The target is a YabP/YqfC family sporulation protein from Oscillospiraceae.

Target sequence: MKRKIKQKIKETLAFPAEVIMDSPKIVLEANYNVWIENYIGIIEYSDKEVKVNTADFIVKITGESLLMDFVTNEDLSISGKITSVVYE

Starting nanobody, numbered sequentially along the chain: EVQLVESGGGLVQPGGSLRLSCAASGYISSFNLVGWYRQAPGKGREFVAAIINEDQLFYADSVKGRFTISRDNSKNTVYLQMNSLRAEDTAVYYCAALRRGSSSGGYWGQGTQVTVSS

Co-folded model of the target and the binder:
Amino acid sequence: MKRKIKQKIKETLAFPAEVIMDSPKIVLEANYNVWIENYIGIIEYSDKEVKVNTADFIVKITGESLLMDFVTNEDLSISGKITSVVYE
Amino acid sequence: EVQLVESGGGLVQPGGSLRLSCAASGYISSFNLVGWYRQAPGKGREFVAAIINEDQLFYADSVKGRFTISRDNSKNTVYLQMNSLRAEDTAVYYCAALRRGSSSGGYWGQGTQVTVSS
Repeated sequence: MKRKIKQKIKETLAFPAEVIMDSPKIVLEANYNVWIENYIGIIEYSDKEVKVNTADFIVKITGESLLMDFVTNEDLSISGKITSVVYE
Repeated sequence: EVQLVESGGGLVQPGGSLRLSCAASGYISSFNLVGWYRQAPGKGREFVAAIINEDQLFYADSVKGRFTISRDNSKNTVYLQMNSLRAEDTAVYYCAALRRGSSSGGYWGQGTQVTVSS
């Protein structure tokens, strides 16, 4: 799902607009997959640790054999043996 | 439909340099992730470096400061510049790519051997 058009909202308002950002949606499938929708960017990517920036917090995924299944400008999916998911 | 072909491997002395190339049959600008993995004899495949979303660069701790990943969209090629090579860098190096918008997994090359030995 695309983010709302925050730049256009900002440009059409008469007062300073706060950046409107959707909260991330995070789906865990057991301990082998994490799907994240509405992420801002990737801070760290390796086979042991992935850090993903979002509007609300950083999602830190720790594990073994971590691999990006797919990544778009709206969502991403990480598979592997996941040992922790921490919000920082 | 997409093929990745690595080249540039070989035998090199410790402290030496090599540049690996990965030529793609499809446009590399259509991939959200391009990267390098390696596999040493008797070990699992490990992450080396990646470019994600065109311009974010990530490296394994063991290669930071020594290896540089880059891409040239006009030549449809991904590179791995490897400097200050050590014996533990000996491995088969694989190019990997994930197509934008695809849920069908990624593509892997056949690999190129890098041997660091005196």

Every structure and effect here comes from comparing computed models, and none is measured.

## Mutant 1: L98->A

Binder L98 sits in CDR3, with no contacts to assign because the starting design has no reliable placement on the target. Carrying L98->A, the binder is predicted to bind worse than this baseline. Its placement stays uncertain, so contacts can't explain why.

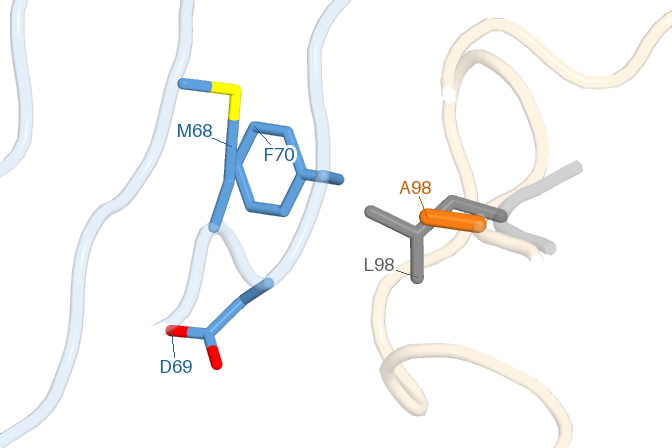
L98->A near target M68, D69 and F70, with the old side chain gray, the new one orange and target residues blue. These views use one predicted model apiece and draw its polar contacts as dashes; only those that persist from model to model count as bonds in the text.

## Mutant 2: F58->A and L98->M

These mutations change CDR2 and CDR3, where neither old residue has a known partner. The predicted outcome is a loss of binding. The pose remains unsettled, and neither mutation can be blamed alone.

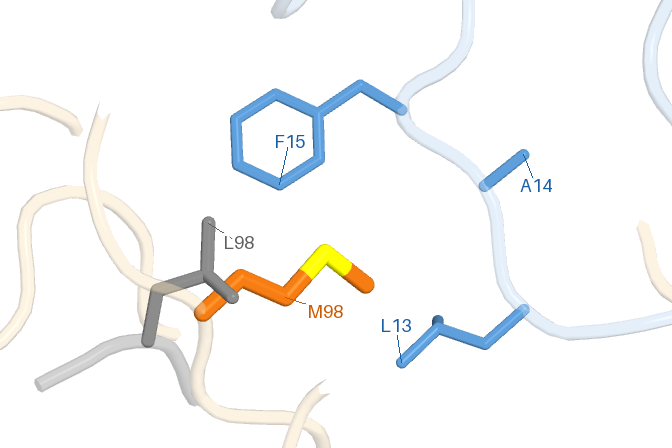
L98->M near target L13, A14 and F15, with the old binder laid onto the new pose.

## Mutant 3: S104->Q and G106->P

Both mutations fall in CDR3, again without established contacts. The modelled outcome for target engagement is a large improvement, and the pair enters the baseline. A defined pose emerges, with P106 against target L67 and Q104 finding no consistent partner. Proline may stiffen the loop while supplying a nonpolar surface, though no mutant separates the two changes.

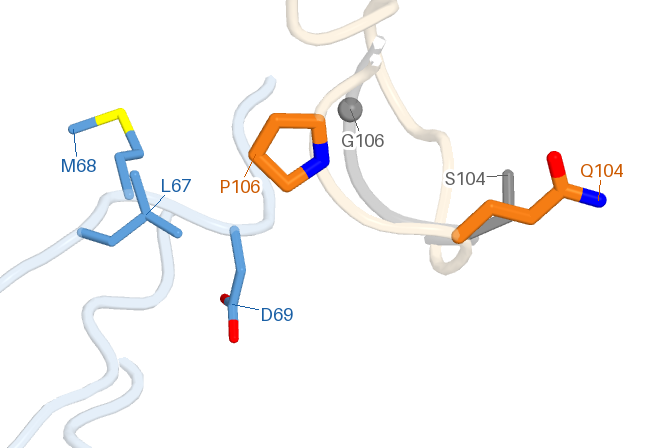
G106->P and S104->Q with target L67, M68 and D69.

## Mutant 4: N53->Y

In CDR2, N53 hydrogen-bonds to target Y39. The N53->Y variant loses predicted affinity. Tyrosine keeps that bond, touches target V71 and bonds to the target's T72 backbone, but binder L98 and G101 lose hold of V71. The bulky ring may displace its neighbors.

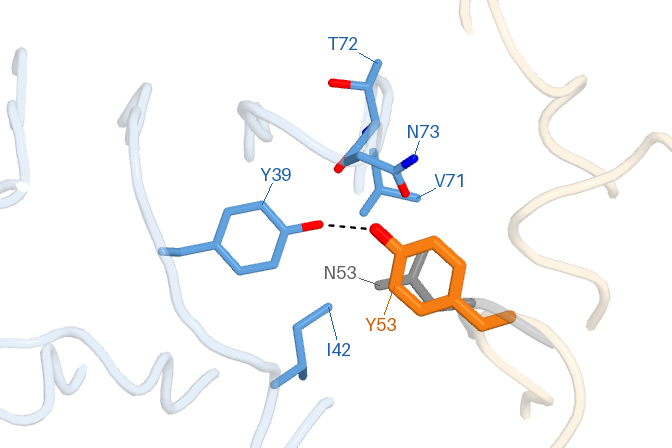
N53->Y with target Y39, V71 and T72.

## Mutant 5: F58->Y and S103->R

Binder F58 lies across the target strand from I42 to Y45, while S103 in CDR3 only grazes target F70. With both mutations, the binder is expected to bind about equally well, so the baseline stays. Y58 bonds to the target's I42 backbone but leaves I43, and R103 meets target F70 and forms a salt bridge with D75. Binder L33 and N53 lose contacts, so gains and losses may cancel.

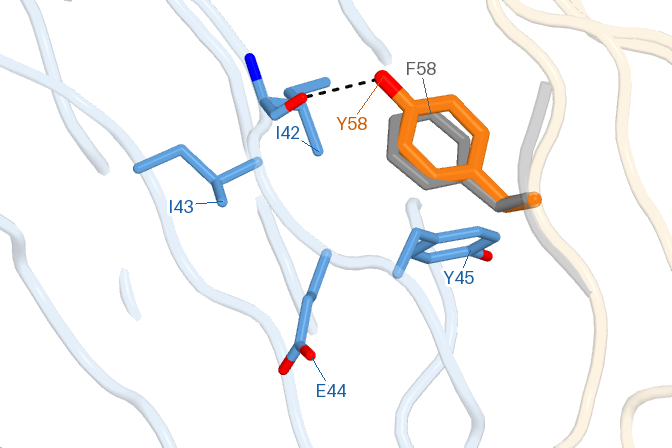
F58->Y with target I42, I43, E44 and Y45.

## Mutant 6: F58->L

The F58 ring covers target I42, I43, E44 and Y45. Carrying F58->L, the binder is severely impaired in predicted binding. It no longer settles into a dependable pose. Leucine is also hydrophobic, so the ring's broad, flat shape probably matters.

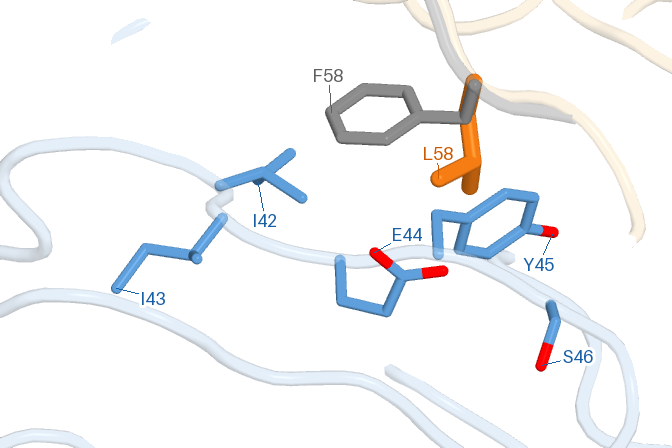
F58->L near target I42 through S46, with the variant laid onto the earlier pose.

## Mutant 7: L33->P

In CDR1, L33 rests against target Y45 and M68. The computed outcome of L33->P is a large loss of binding. Proline keeps only M68, while binder N32 and L98 lose target V71 and N53 loses target Y39. Such scattered losses suggest that proline distorts the backbone.

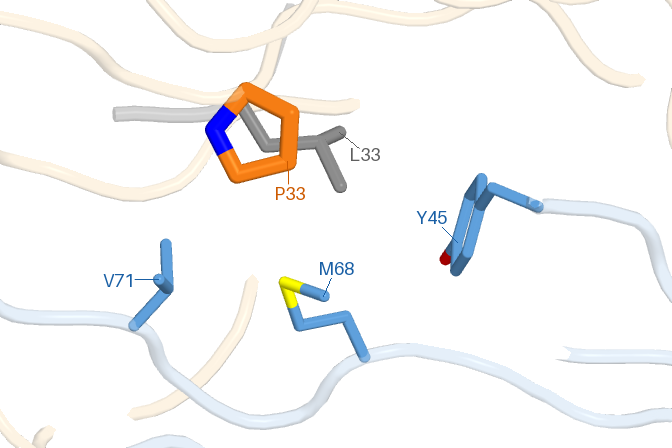
L33->P with target Y45, M68 and V71.

## Mutant 8: P106->R

Binder P106 leans on target L67. The predicted outcome of P106->R for engagement is a loss. Arginine keeps L67, bonds to the target's M68 backbone and pairs with D69, yet binder L98 and G101 let go of target V71. Proline's rigidity may be worth more than the added polar contacts.

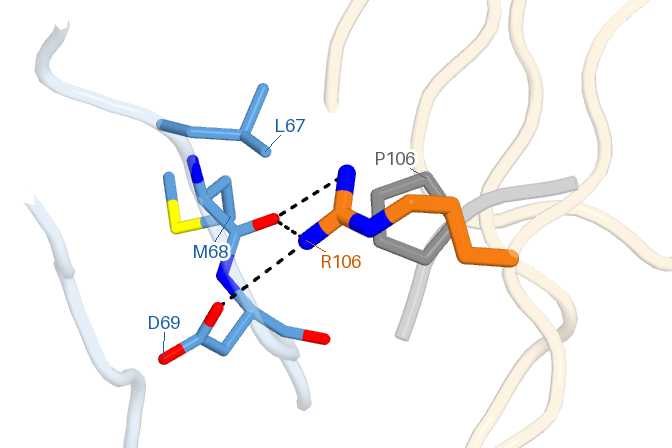
P106->R with target L67, M68 and D69.

## Mutant 9: S103->R

Binder S103, at the fringe of target F70, now changes alone. The S103->R variant gains predicted affinity and becomes the baseline. Arginine lies along target F70 and T72 and forms a salt bridge with D75, though binder N53 loses its bond to target Y39. Its length and charge seem to suit an aromatic surface with an acid nearby. In hindsight, F58->Y probably offset this benefit in mutant 5.

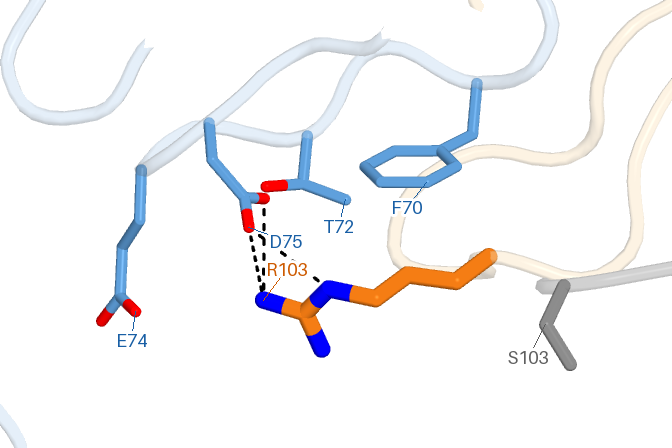
S103->R with target F70, T72 and D75.

## Mutant 10: G105->R

In CDR3, G105 just brushes target D69. If G105->R is made, the binder is expected to bind far worse. Arginine also only skims D69, forming no salt bridge. The contacts don't explain the drop, but the loop may need glycine's small size or backbone freedom.

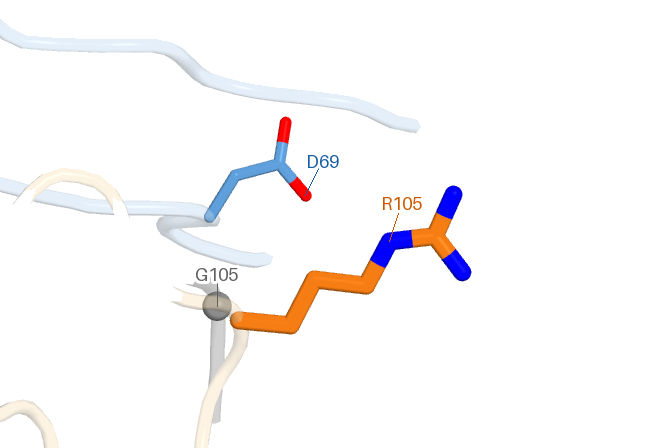
G105->R with target D69.

## Mutant 11: L98->E

Binder L98 nestles against target M68, D69 and F70. Carrying L98->E, the binder is greatly impaired in modelled binding. No reliable pose survives, plausibly because a negative charge is unwelcome between nonpolar residues and beside the acidic D69.

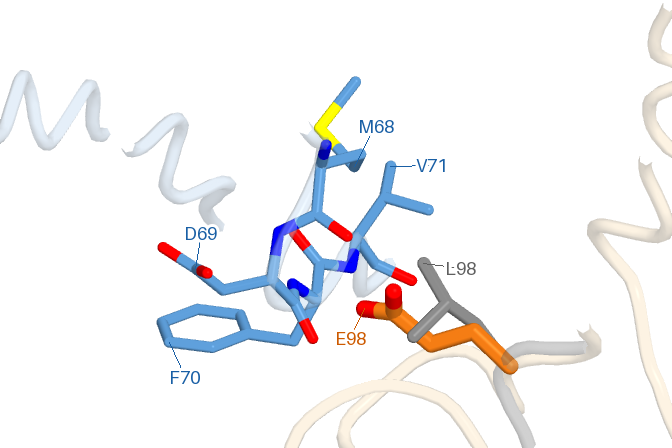
L98->E near target M68 through V71, with the variant laid onto the earlier pose.

## Mutant 12: L33->A

Binder L33 contacts target Y45 and M68. The predicted outcome of L33->A is no real change in binding, and leucine stays. Alanine gives up both contacts and only grazes target V71. The leucine side chain appears dispensable, which supports a backbone explanation for the proline result.

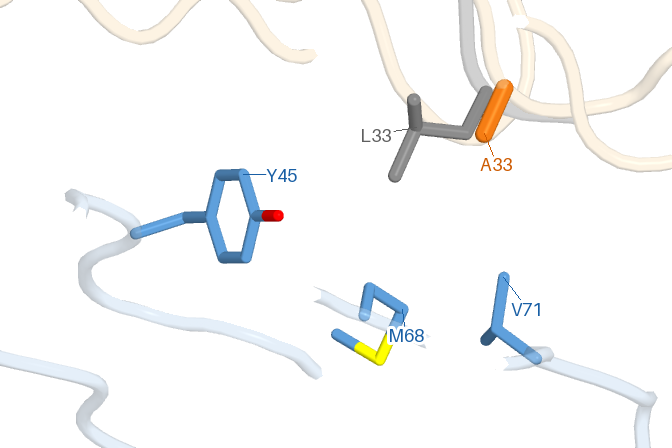
L33->A with target Y45, M68 and V71.

## Mutant 13: N53->L

In the current baseline, binder N53 has no lasting partner. The computed outcome of N53->L for engagement is an improvement, and it is carried forward. Leucine settles against target V71 and T72, and binder I52 also reaches V71, although a few contacts elsewhere lapse. A midsized nonpolar side chain seems to fit better than tyrosine did, though the baselines differ.

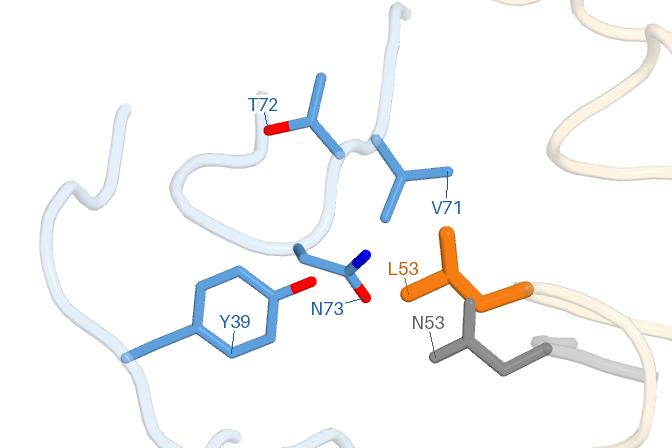
N53->L with target Y39, V71 and T72.

## Mutant 14: L98->K

Binder L98 still sits against target M68, D69 and F70. The L98->K variant loses a great deal of predicted affinity. Lysine touches D69 and bonds to its backbone but abandons M68 and F70. Binder G105 loses its own backbone bond to D69, and R103 its salt bridge. With both charges faring badly, this site probably needs a nonpolar residue.

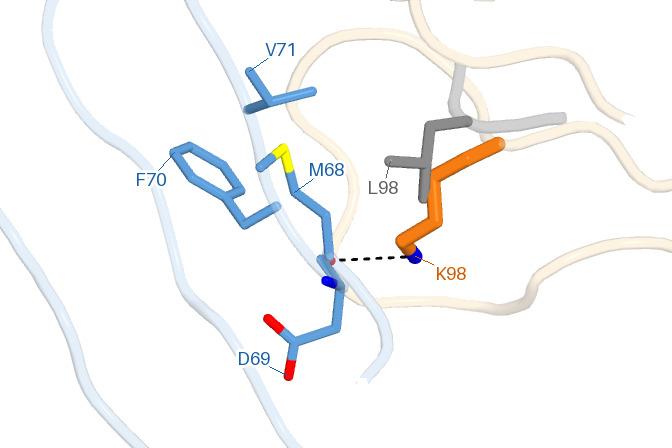
L98->K with target M68, D69 and F70.

## Mutant 15: F58->L and R103->P

Binder F58 covers target I42, E44 and Y45, while R103 engages target F70 and D75. With both mutations, the binder is expected to bind far worse. L58 loses E44, P103 loses the salt bridge and hardly reaches F70, and binder E46 approaches the like-charged target D47. F58->L was already damaging alone, so proline's share is unclear.

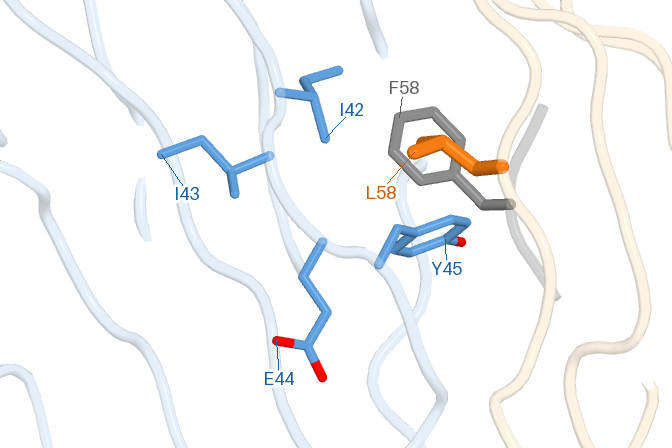
F58->L with target I42, E44 and Y45.

## Mutant 16: L98->N

Leucine gives binder position 98 its nonpolar contact with target M68 through F70. Carrying L98->N, the binder is impaired in predicted binding. Asparagine makes only a hydrogen bond to the target's D69 backbone, while binder G105 loses its bond there. Similar size apparently can't replace hydrophobic character.

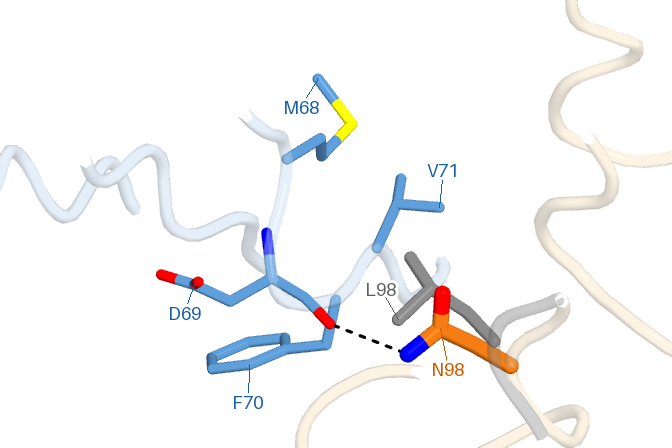
L98->N with target M68, D69 and F70.

## Mutant 17: L98->H

The same leucine, bordered by target M68, D69 and F70, becomes histidine. The modelled outcome is a large loss of binding. The ring retains F70 and bonds to the D69 backbone, but M68 is lost, as is binder G105's bond. As with lysine and asparagine, a polar group may be competing with G105 for the target backbone.

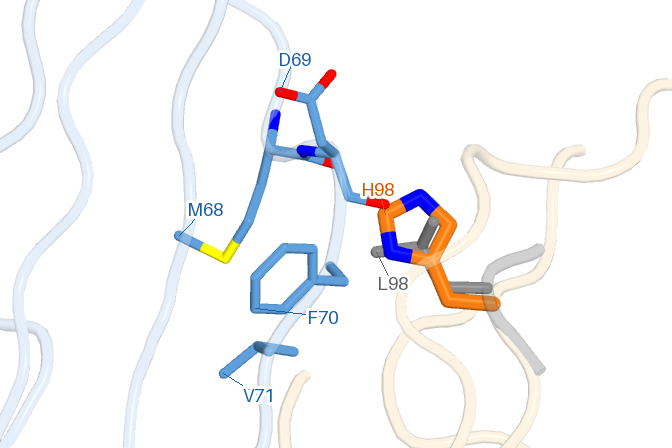
L98->H with target M68, D69 and F70.

## Mutant 18: F58->N

Binder F58 spans target I42, E44 and Y45. The predicted outcome of F58->N for engagement is a large loss. Asparagine holds only Y45, adding a bond to its backbone, and binder F47, A50 and I52 each lose a contact. The ring likely supports this whole side of the interface.

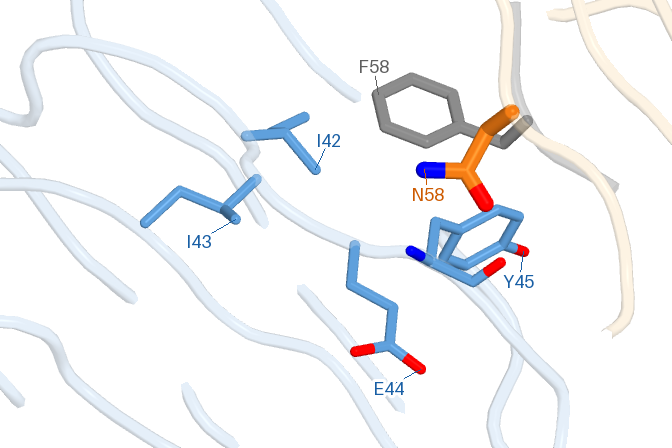
F58->N with target I42, E44 and Y45.

## Mutant 19: S102->D

In CDR3, S102 makes only glancing contact with target F70. The S102->D variant keeps its predicted affinity and is not carried forward. Aspartate stays just as peripheral, which may explain the tolerance. Binder R103's salt bridge and G105's backbone bond both lapse, so neither looks essential.

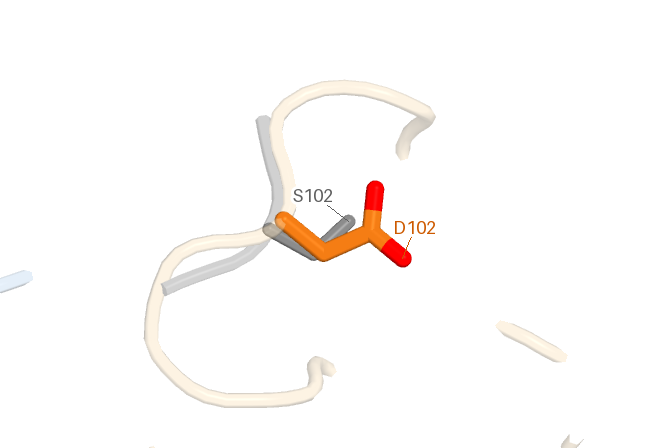
S102->D, with no target residue close enough to be drawn.

## What this target wants

The best design carries N53->L, S103->R, S104->Q and G106->P. It is predicted to bind far better than the start, with a confidently modelled interface.

Final sequence: EVQLVESGGGLVQPGGSLRLSCAASGYISSFNLVGWYRQAPGKGREFVAAIILEDQLFYADSVKGRFTISRDNSKNTVYLQMNSLRAEDTAVYYCAALRRGSRQGPYWGQGTQVTVSS

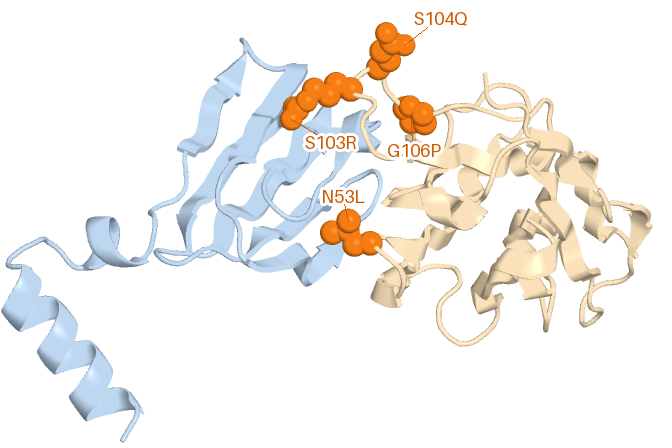
The final complex, with the target pale blue, the binder pale orange and side chains that differ from the start as orange spheres.

The predictions favor a largely hydrophobic grip on two target stretches. Along target I42 to D47, the binder wants an aromatic ring at 58, preferably phenylalanine, with Y37, F47, A50 and I52 gathered around target Y45. Along target L67 to T72, it wants leucine at 98 against M68 and F70, and a midsized nonpolar residue at 53 beside V71 and T72. Binder N32 also holds V71, while P106 and W108 cover L67.

In CDR3, the models favor glycine at 105, proline at 106 and arginine at 103, which reaches target F70 and D75. Q104 arrived with P106 and has no demonstrated role of its own. Binder position 33 tolerates alanine, and 102 tolerates aspartate.

They disfavor polar or charged residues at 98, smaller side chains at 58, tyrosine at 53, proline at 33 and arginine at 105 or 106. A new hydrogen bond or salt bridge is not enough to improve predicted binding here, especially when it costs nonpolar contact or loop shape.